A glycine sits just past the end of a helix on this target, a nucleotidyltransferase domain-containing protein from a Clostridiales bacterium. Having no side chain, it lets a binder lie directly against the backbone.

Target sequence: MMQCSCAKLLLEGGTCMPTVEAIRDAVNSLKSAYALRKVDIFGSYAEGRATPQSDLDLLVEFEKTGVSLIRLNALKYALEDALGLPVDIVHAPLPADSMIRPEKVVRVL

The binder is a 116-residue nanobody, numbered sequentially along the chain, and it starts as: EVQLVESGGGLVQAGGSLGLSCSASGLTDSIFIMGWYRQAPGKQREFVARISSGGIAFYADTVKGRFTISRDNAKNTVYLQMNSLKPEDTAVYYCSSRTRSREEYWGQGTLVTVSS

Here is the predicted structure of the unmutated complex.
């Protein structure tokens, strides 16, 4: 039996953690309902160092500005239900002077 | 007040099996994630396994294939079936839970001792 190693290969669709493709599928299924324009994975998942304890970090840009906190939480919960792990949403685009500079992102929408 | 109570700890021989359970009571919000952590003497607490309310489970590499996490949402109870136990599995096992609003709760722990 092949032992799942989440640090080994997301490309093989391991069962320890959601794959990038699973994340992409979940995000795309919510595109219309939440008016998503762009979604990037960043943090540990983008850098290939995610563990089963890691939260999923997403940069999310919406088609329109002024998205309510209720709507943001609804999106977070929908993604958590689809993927089975905690999700943190950062509203993009980041300010030009942001001290948060993801070194690597993976586009999923 | 939310309380998490573990049970099932004890002494078992290497190669044996043991089942742990943890029940949550006093809930004011739905629990999204329930899980297990462990701490061996002189070591930092480490992740063992977790399971979402939808039944999606994740495991530490050191226990994968030997341990199985499951949960009963109606009883707000999480279980950890531990098979093929090794002396290095000896630890205090802690139940944890996390609500959708990110409130975290911890049990007091149950000792598992695996003799060689």
């Amino acid at each position: 039996m092949m032992q799942c190693s989440c640090a080994k290969l997301l490309l093989e669709g391991g069962t320890c953690m959601p794959t990038v493709e699973a994340i992409r599928d979940a995000v795309n299924s919510l595109k219309s309902a939440y008016a998503l324009r762009k979604v990037d994975i960043f943090g540990s998942y983008a850098e290939g160092r995610a563990t089963p304890q890691s939260d999923l970090d997403l940069l999310v840009e919406f088609e329109k500005t002024g998205v309510s906190l209720i709507r943001l939480n609804a999106l977070k919960y929908a993604l958590e239900d689809a993927l089975g792990l905690p999700v943190d949403i950062v509203h993009a685009p980041l300010p030009a002077d942001s001290m948060i500079r993801p070194e690597k992102v993976v586009r999923v929408l | 007040e939310v309380q998490l109570v573990e049970s099932g700890g004890g002494l078992v021989q290497a190669g044996g099996s043991l089942g742990l359970s943890c029940s949550a009571s006093g809930l004011t919000d739905s629990i999204f994630i329930m899980g297990w952590y462990r701490q061996a003497p002189g070591k930092q607490r480490e992740f063992v396994a977790r399971i979402s309310s939808g039944g999606i489970a994740f495991y530490a590499d050191t226990v994968k294939g030997r341990f199985t996490i499951s949960r009963d949402n109606a009883k707000n109870t999480v279980y950890l079936q531990m098979n093929s136990l090794k002396p290095e599995d000896t630890a205090v096992y802690y139940c944890s839970s996390r609500t959708r609003s990110r409130e975290e709760y911890w049990g007091q722990g149950t000792l598992v001792t695996v003799s060689s």

All structures here are modeled, and every verdict on binding is a prediction drawn from those models, with nothing measured.

At the start, the nanobody's S52 and I56 rest on that glycine, G84, while its F58 lies against target C16, M17, P18 and P52. The CDR3 arginines R98, R100 and R102 pair with acidic target residues. Each trial makes replacements in the best design so far, called the parent.

## Trial 1: Y59K

Q: In CDR2, Y59 only grazes the target's P52. What happens with lysine in its place?

A: The replacement is predicted to strengthen binding, and Y59K joins the parent. K59 forms a backbone-to-backbone hydrogen bond with target T15, and the binder's I56 now reaches target L83. Since the new bond uses no side-chain atoms, the benefit may come from how this stretch settles against the target more than from the added charge.

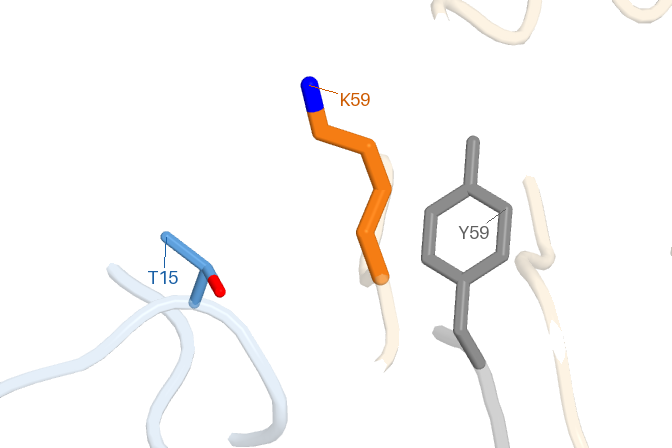
Y59K beside target T15, with the old side chain in gray, the new one in orange and the target in blue. Here and below, any dashes link polar atoms that lie close in one sampled model; only those that persist from model to model count as bonds in the text.

## Trial 2: I56K

Q: The CDR2 residue I56 rests against target L83 and G84. How does lysine fare here?

A: It gives a predicted loss, and I56 stays. K56 keeps those neighbors and adds target A82, so touching more residues is not enough. A flexible, charged side chain probably suits this uncharged spot less well than compact, hydrophobic isoleucine.

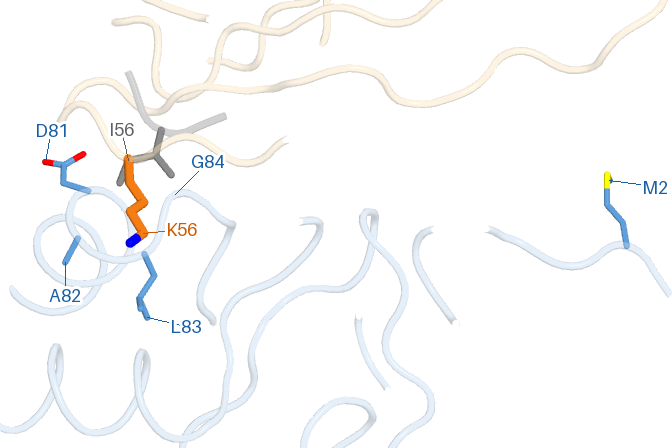
I56K near target A82, L83 and G84.

## Trial 3: I56L and K59L

Q: I56 contacts target L83 and G84, while the backbone of K59 bonds to target T15. What if both binder residues become leucine?

A: The pair is predicted to destabilize the complex severely and is dropped. The variant cannot be placed reliably on the target, so its contacts offer no explanation. Leucine branches differently from isoleucine and lacks lysine's charge, but the effects of the two replacements cannot be separated.

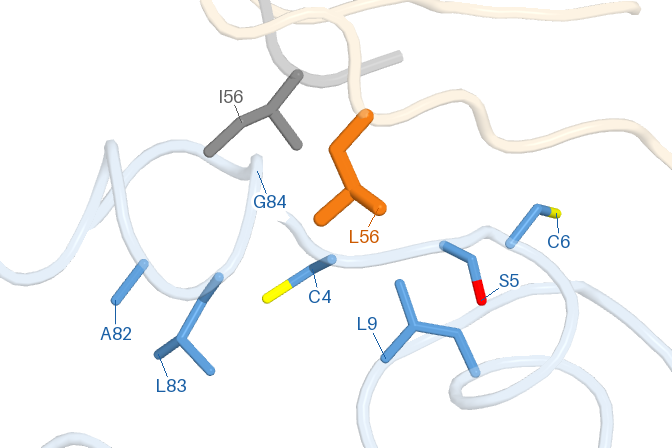
I56L, one replacement of the pair, near target C6, A82, L83 and G84.

## Trial 4: I56Y

Q: Suppose I56, beside target L83 and G84, becomes tyrosine. What does an aromatic ring do here?

A: This variant is expected to be a much weaker binder, so the parent keeps isoleucine. No dependable binding arrangement emerges. One plausible reading is that the ring is too bulky for a position so close to the end of the target's helix.

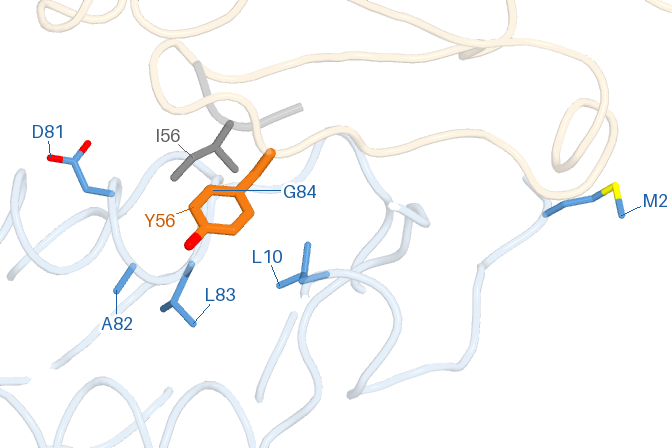
I56Y with target D81, A82, L83 and G84.

## Trial 5: R50M

Q: R50 in CDR2 hydrogen-bonds to the backbone of target P52. What follows if it becomes methionine, also long but uncharged?

A: A large predicted loss follows, and the replacement is discarded. Where the variant would sit is uncertain. Methionine's side chain cannot donate a hydrogen bond, which suggests that a polar group matters here, though it does not show that this particular bond is required.

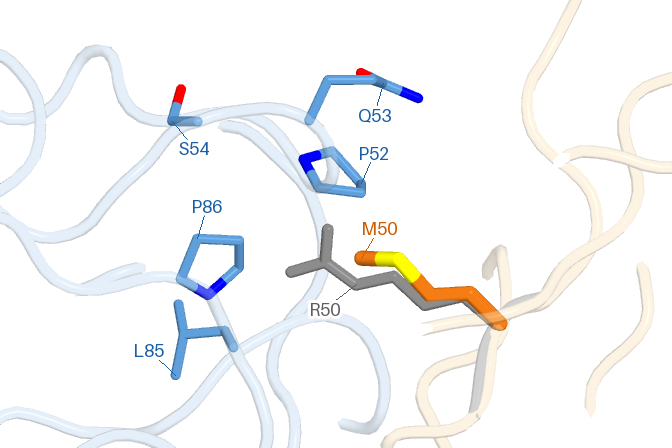
R50M overlaid on the parent's pose, near target P52, Q53 and P86.

## Trial 6: F32Y and F58S

Q: F32 in CDR1 covers target E80, G84, L85 and P86, and F58 in CDR2 covers target T15 through P18 as well as G84. How do tyrosine at 32 and serine at 58 fare together?

A: They are expected to reduce affinity sharply, and neither is kept. The model gives no trustworthy placement. Losing the ring at 58 could remove a broad contact surface, but the new hydroxyl at 32 could also carry a cost.

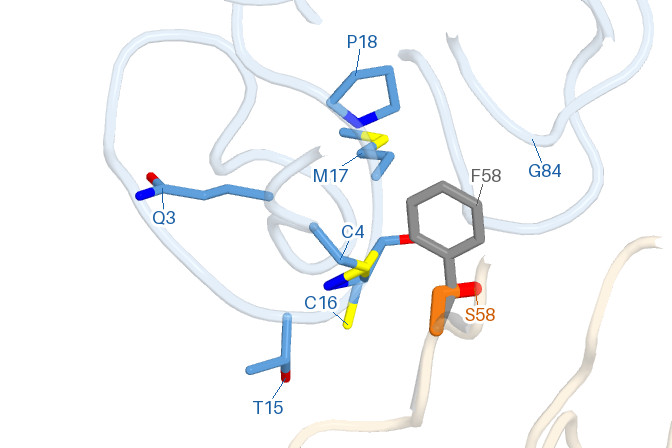
F58S from the paired variant, overlaid on the parent's pose near target T15, C16, M17, P18 and G84.

## Trial 7: F58Y

Q: F58 spans the target's T15 to P18 loop and G84. What does adding a hydroxyl to its ring do?

A: It is predicted to stabilize the complex, and F58Y is carried forward alongside Y59K. Y58 still lies along that loop, also touches target C6 and L85, and hydrogen-bonds to the backbone of target L83. Elsewhere, the binder's K64 meets target G14. Tyrosine likely preserves the ring's packing while adding a polar anchor.

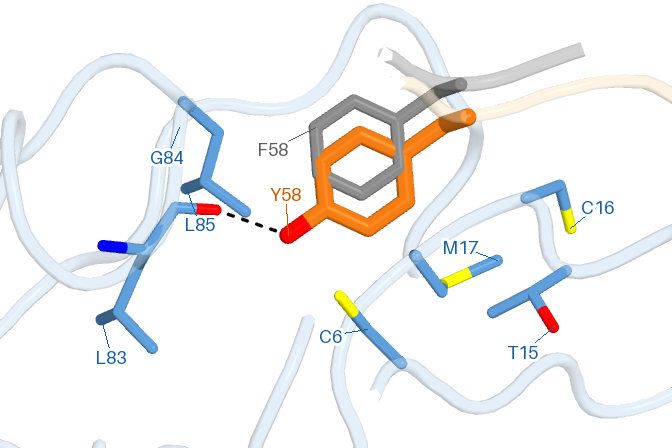
F58Y among target C6, T15, C16, M17, L83 and L85.

## Trial 8: A57M

Q: A57 in CDR2 makes only glancing contact with target L11 and T15. What does the longer methionine do?

A: Predicted binding is essentially unchanged, and A57 remains. M57 merely brushes target T15, while the binder's K59 loses a contact with target G14. The added length seems to find no surface to fill.

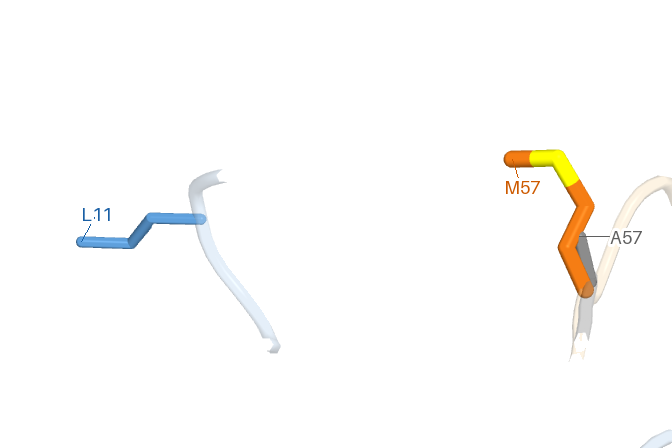
A57M near target L11.

## Trial 9: R100G

Q: R100 in CDR3 leans on target Y77, forms salt bridges with E80 and D81, and has a backbone hydrogen bond to K76, all on the target's helix. What happens with glycine?

A: Binding is predicted to weaken greatly, so R100 is retained. No reliable bound structure is found. Glycine removes the packing and the charge at once and may also loosen the loop, and any of these could contribute.

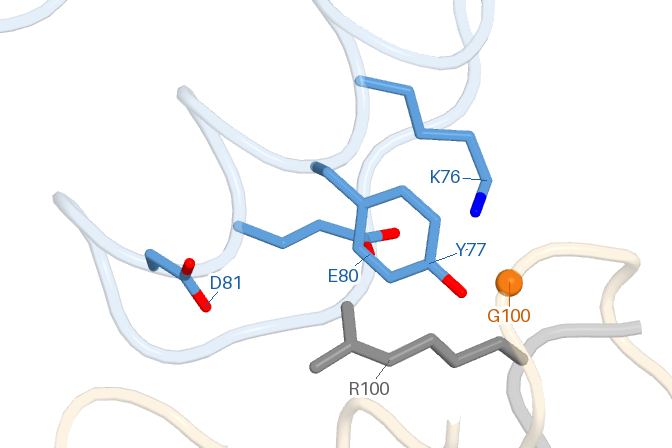
R100G beside target K76, Y77, E80 and D81.

## Trial 10: Y58Q

Q: Y58 contacts target C6, T15 through P18 and L85, and bonds to the backbone of target L83. How does glutamine, another hydrogen-bond donor, compare?

A: It is predicted to destabilize the complex badly, and the parent keeps Y58. The variant's position on the target is unresolved. A flexible polar side chain presumably cannot supply the broad, flat surface of a ring.

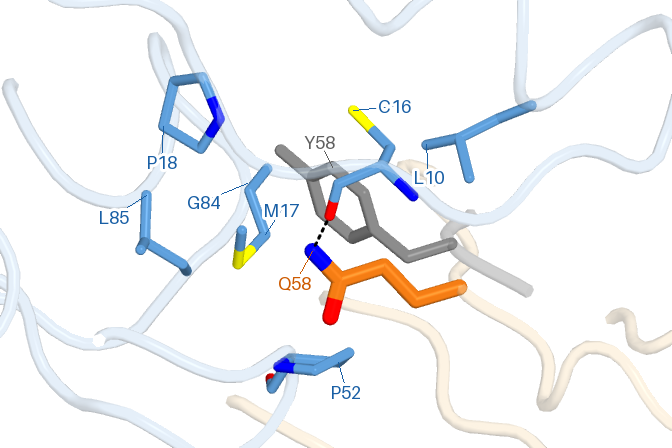
Y58Q near target C16, M17, P18, G84 and L85.

## Trial 11: R50H and R98K

Q: R50 bonds to the backbone of target P52, and R98 in CDR3 forms a salt bridge with target D55 while touching P86. What comes of histidine at 50 together with lysine at 98?

A: The pair is expected to enhance affinity, and both replacements enter the parent. H50 only skims target P52, and K98 gives up the salt bridge, scarcely reaching target Q53 and P86. The binder's framework residues Y37 and R45 now contact target M2. Its K59 gains a backbone hydrogen bond to target T15, while K59 and K64 leave target G14.

The local contacts do not explain the result, although shorter side chains may let the nanobody settle differently. Neither replacement can be credited alone. Histidine, unlike the earlier methionine, does keep position 50 polar.

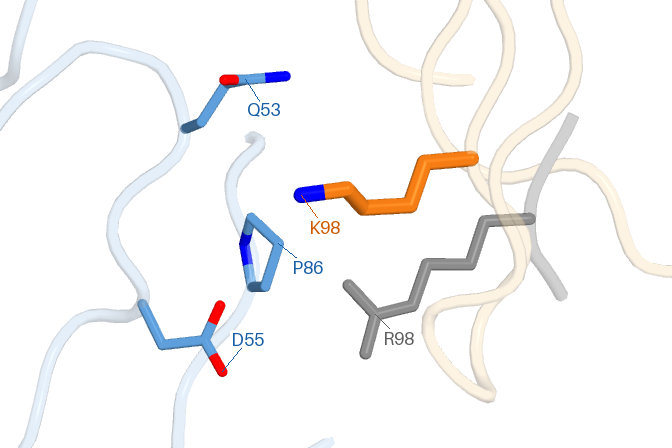
R98K, one replacement of the pair, beside target Q53, D55 and P86.

## Trial 12: R100Y

Q: R100 lies against target Y77 and pairs with the target's E80 and D81. What does tyrosine do in its place?

A: Affinity is expected to stay about level, and the parent keeps arginine. Y100 holds the contact with target Y77 but has no salt bridges. Taken with the glycine result, this suggests that a substantial side chain against Y77 matters more than positive charge.

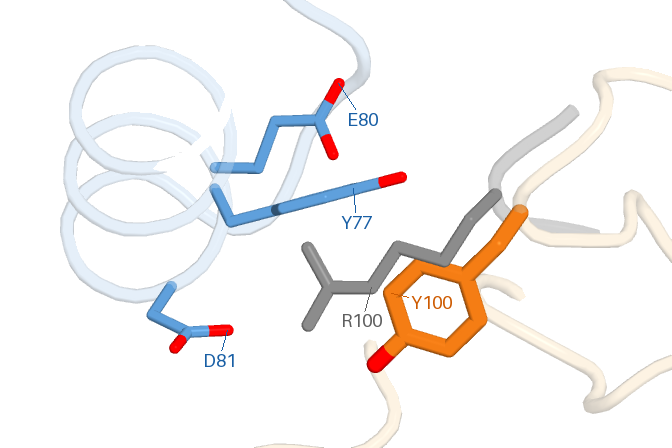
R100Y beside target Y77, E80 and D81.

## Trial 13: Y58I

Q: Y58 now touches target T15 through P18, L83 and L85, with its hydrogen bond to the L83 backbone. How does branched, hydrophobic isoleucine fare?

A: The result is a large predicted loss, and Y58 stays. I58 contacts just target C16 and P52, and the nanobody shifts. Its F47 moves from target C16 to Q53, its D61 and K64 meet target G14, and its Y37 and R45 leave target M2. Hydrophobicity without the ring's reach and shape appears insufficient.

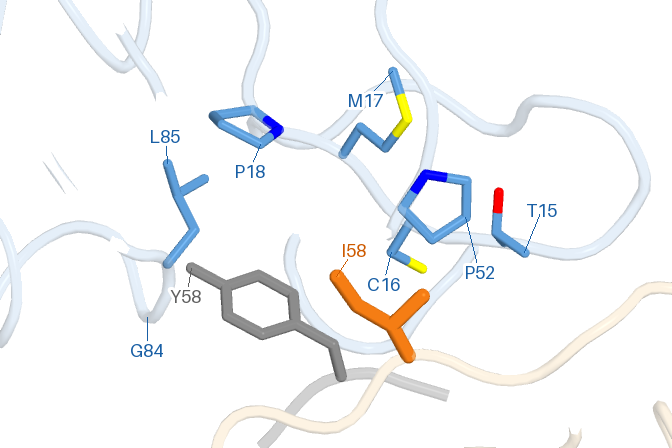
Y58I among target T15, C16, M17, P18, P52 and L85.

## Trial 14: Y58F

Q: Y58 links the target's T15 to P18 loop with the backbone of L83. With positions 50 and 98 now changed, what does a return to phenylalanine do?

A: It is predicted to weaken binding and is not adopted. F58 retains most of the ring's contacts but loses the packing and hydrogen bond at target L83. Framework contacts with target M2 and C6 also disappear. The penalty is milder than for glutamine or isoleucine, consistent with the ring doing most of the work and the hydroxyl adding to it.

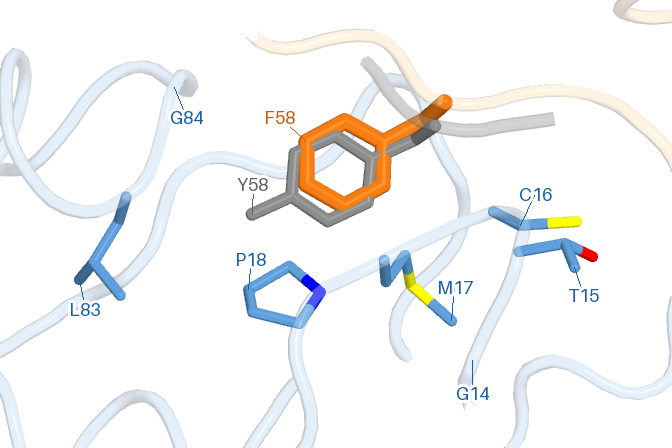
Y58F with target T15, C16, M17, P18 and L83.

## Trial 15: G54S and K98R

Q: G54 in CDR2 has no consistent target contact, and K98 only grazes target Q53 and P86. What happens with serine at 54 and arginine back at 98?

A: There is no appreciable predicted change, so the parent stands. S54 touches target D81 and bonds to its backbone. R98 regains the salt bridge with target D55 and bonds to the backbone of Q53, and the binder's Y58 reaches target G84. However, framework contacts with target M2 and C6 are lost, so gains in one place may offset losses in another.

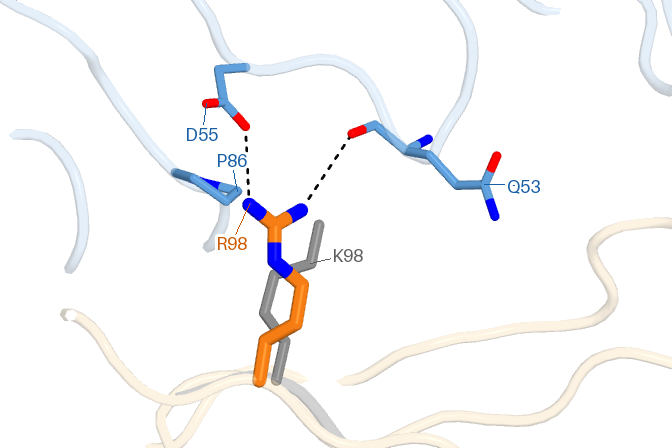
K98R, one replacement of the pair, near target Q53, D55 and P86.

## Trial 16: Y58S

Q: Y58 rests on target T15 through P18, L83 and L85 and bonds to the L83 backbone. What does serine do here when the binder's F32 is left alone?

A: The variant is expected to be a far weaker binder and is set aside. It finds no convincing position on the target. Serine has a hydroxyl but is probably too short to span this surface, which again points to the ring.

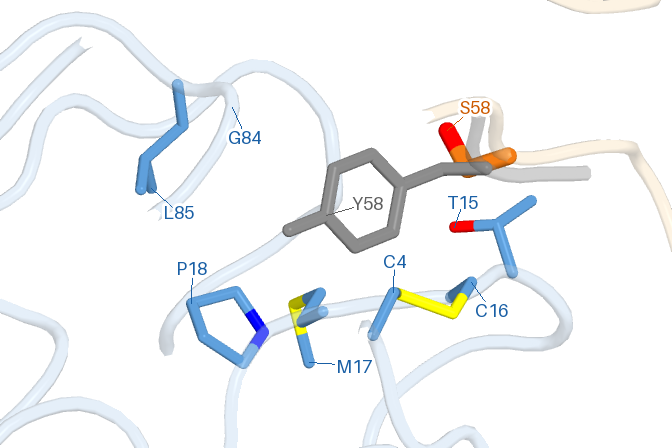
Y58S near target T15, C16, M17, P18, G84 and L85.

## What the predictions favor

The best design overall is the one from trial 11, carrying R50H, F58Y, Y59K and R98K. It is expected to be a much stronger binder than the starting nanobody, with moderate confidence in its modeled interface.

Final sequence: EVQLVESGGGLVQAGGSLGLSCSASGLTDSIFIMGWYRQAPGKQREFVAHISSGGIAYKADTVKGRFTISRDNAKNTVYLQMNSLKPEDTAVYYCSSKTRSREEYWGQGTLVTVSS

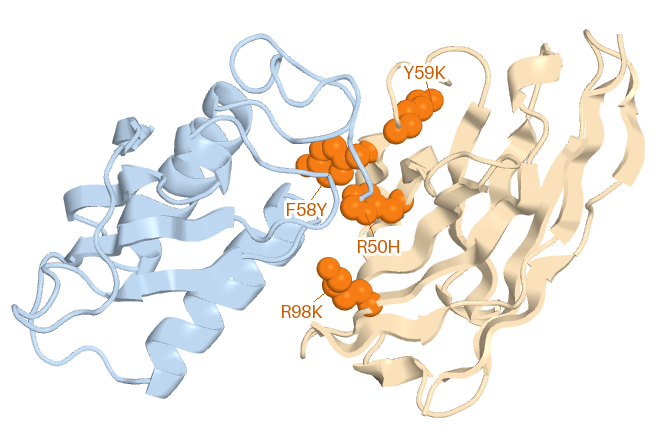
The whole final complex, with the target in pale blue, the binder in pale orange and the side chains that differ from the start as orange spheres.

Above all, the predictions favor an aromatic ring at binder position 58, preferably tyrosine, lying along target T15 to P18 and bonding to the backbone of L83. Nearby, they favor compact isoleucine at 56 against target L83 and G84, and lysine over tyrosine at 59, where the backbone pairs with target T15 and C16. Position 100 does best with a large side chain against target Y77, with arginine and tyrosine about equal. Histidine at 50 and lysine at 98 are supported as a pair.

The modeled interface also rests on the binder's F32 over target E80 and G84 to P86, its R102 among target D55, E80 and D88, and framework contacts with target M2, though no trial isolates their contributions.

The predictions argue against nonaromatic residues at 58, lysine or tyrosine at 56, methionine at 50 and glycine at 100. They favor preserving the close fit around the target's G84 and its T15 to P18 loop over simply adding contacts.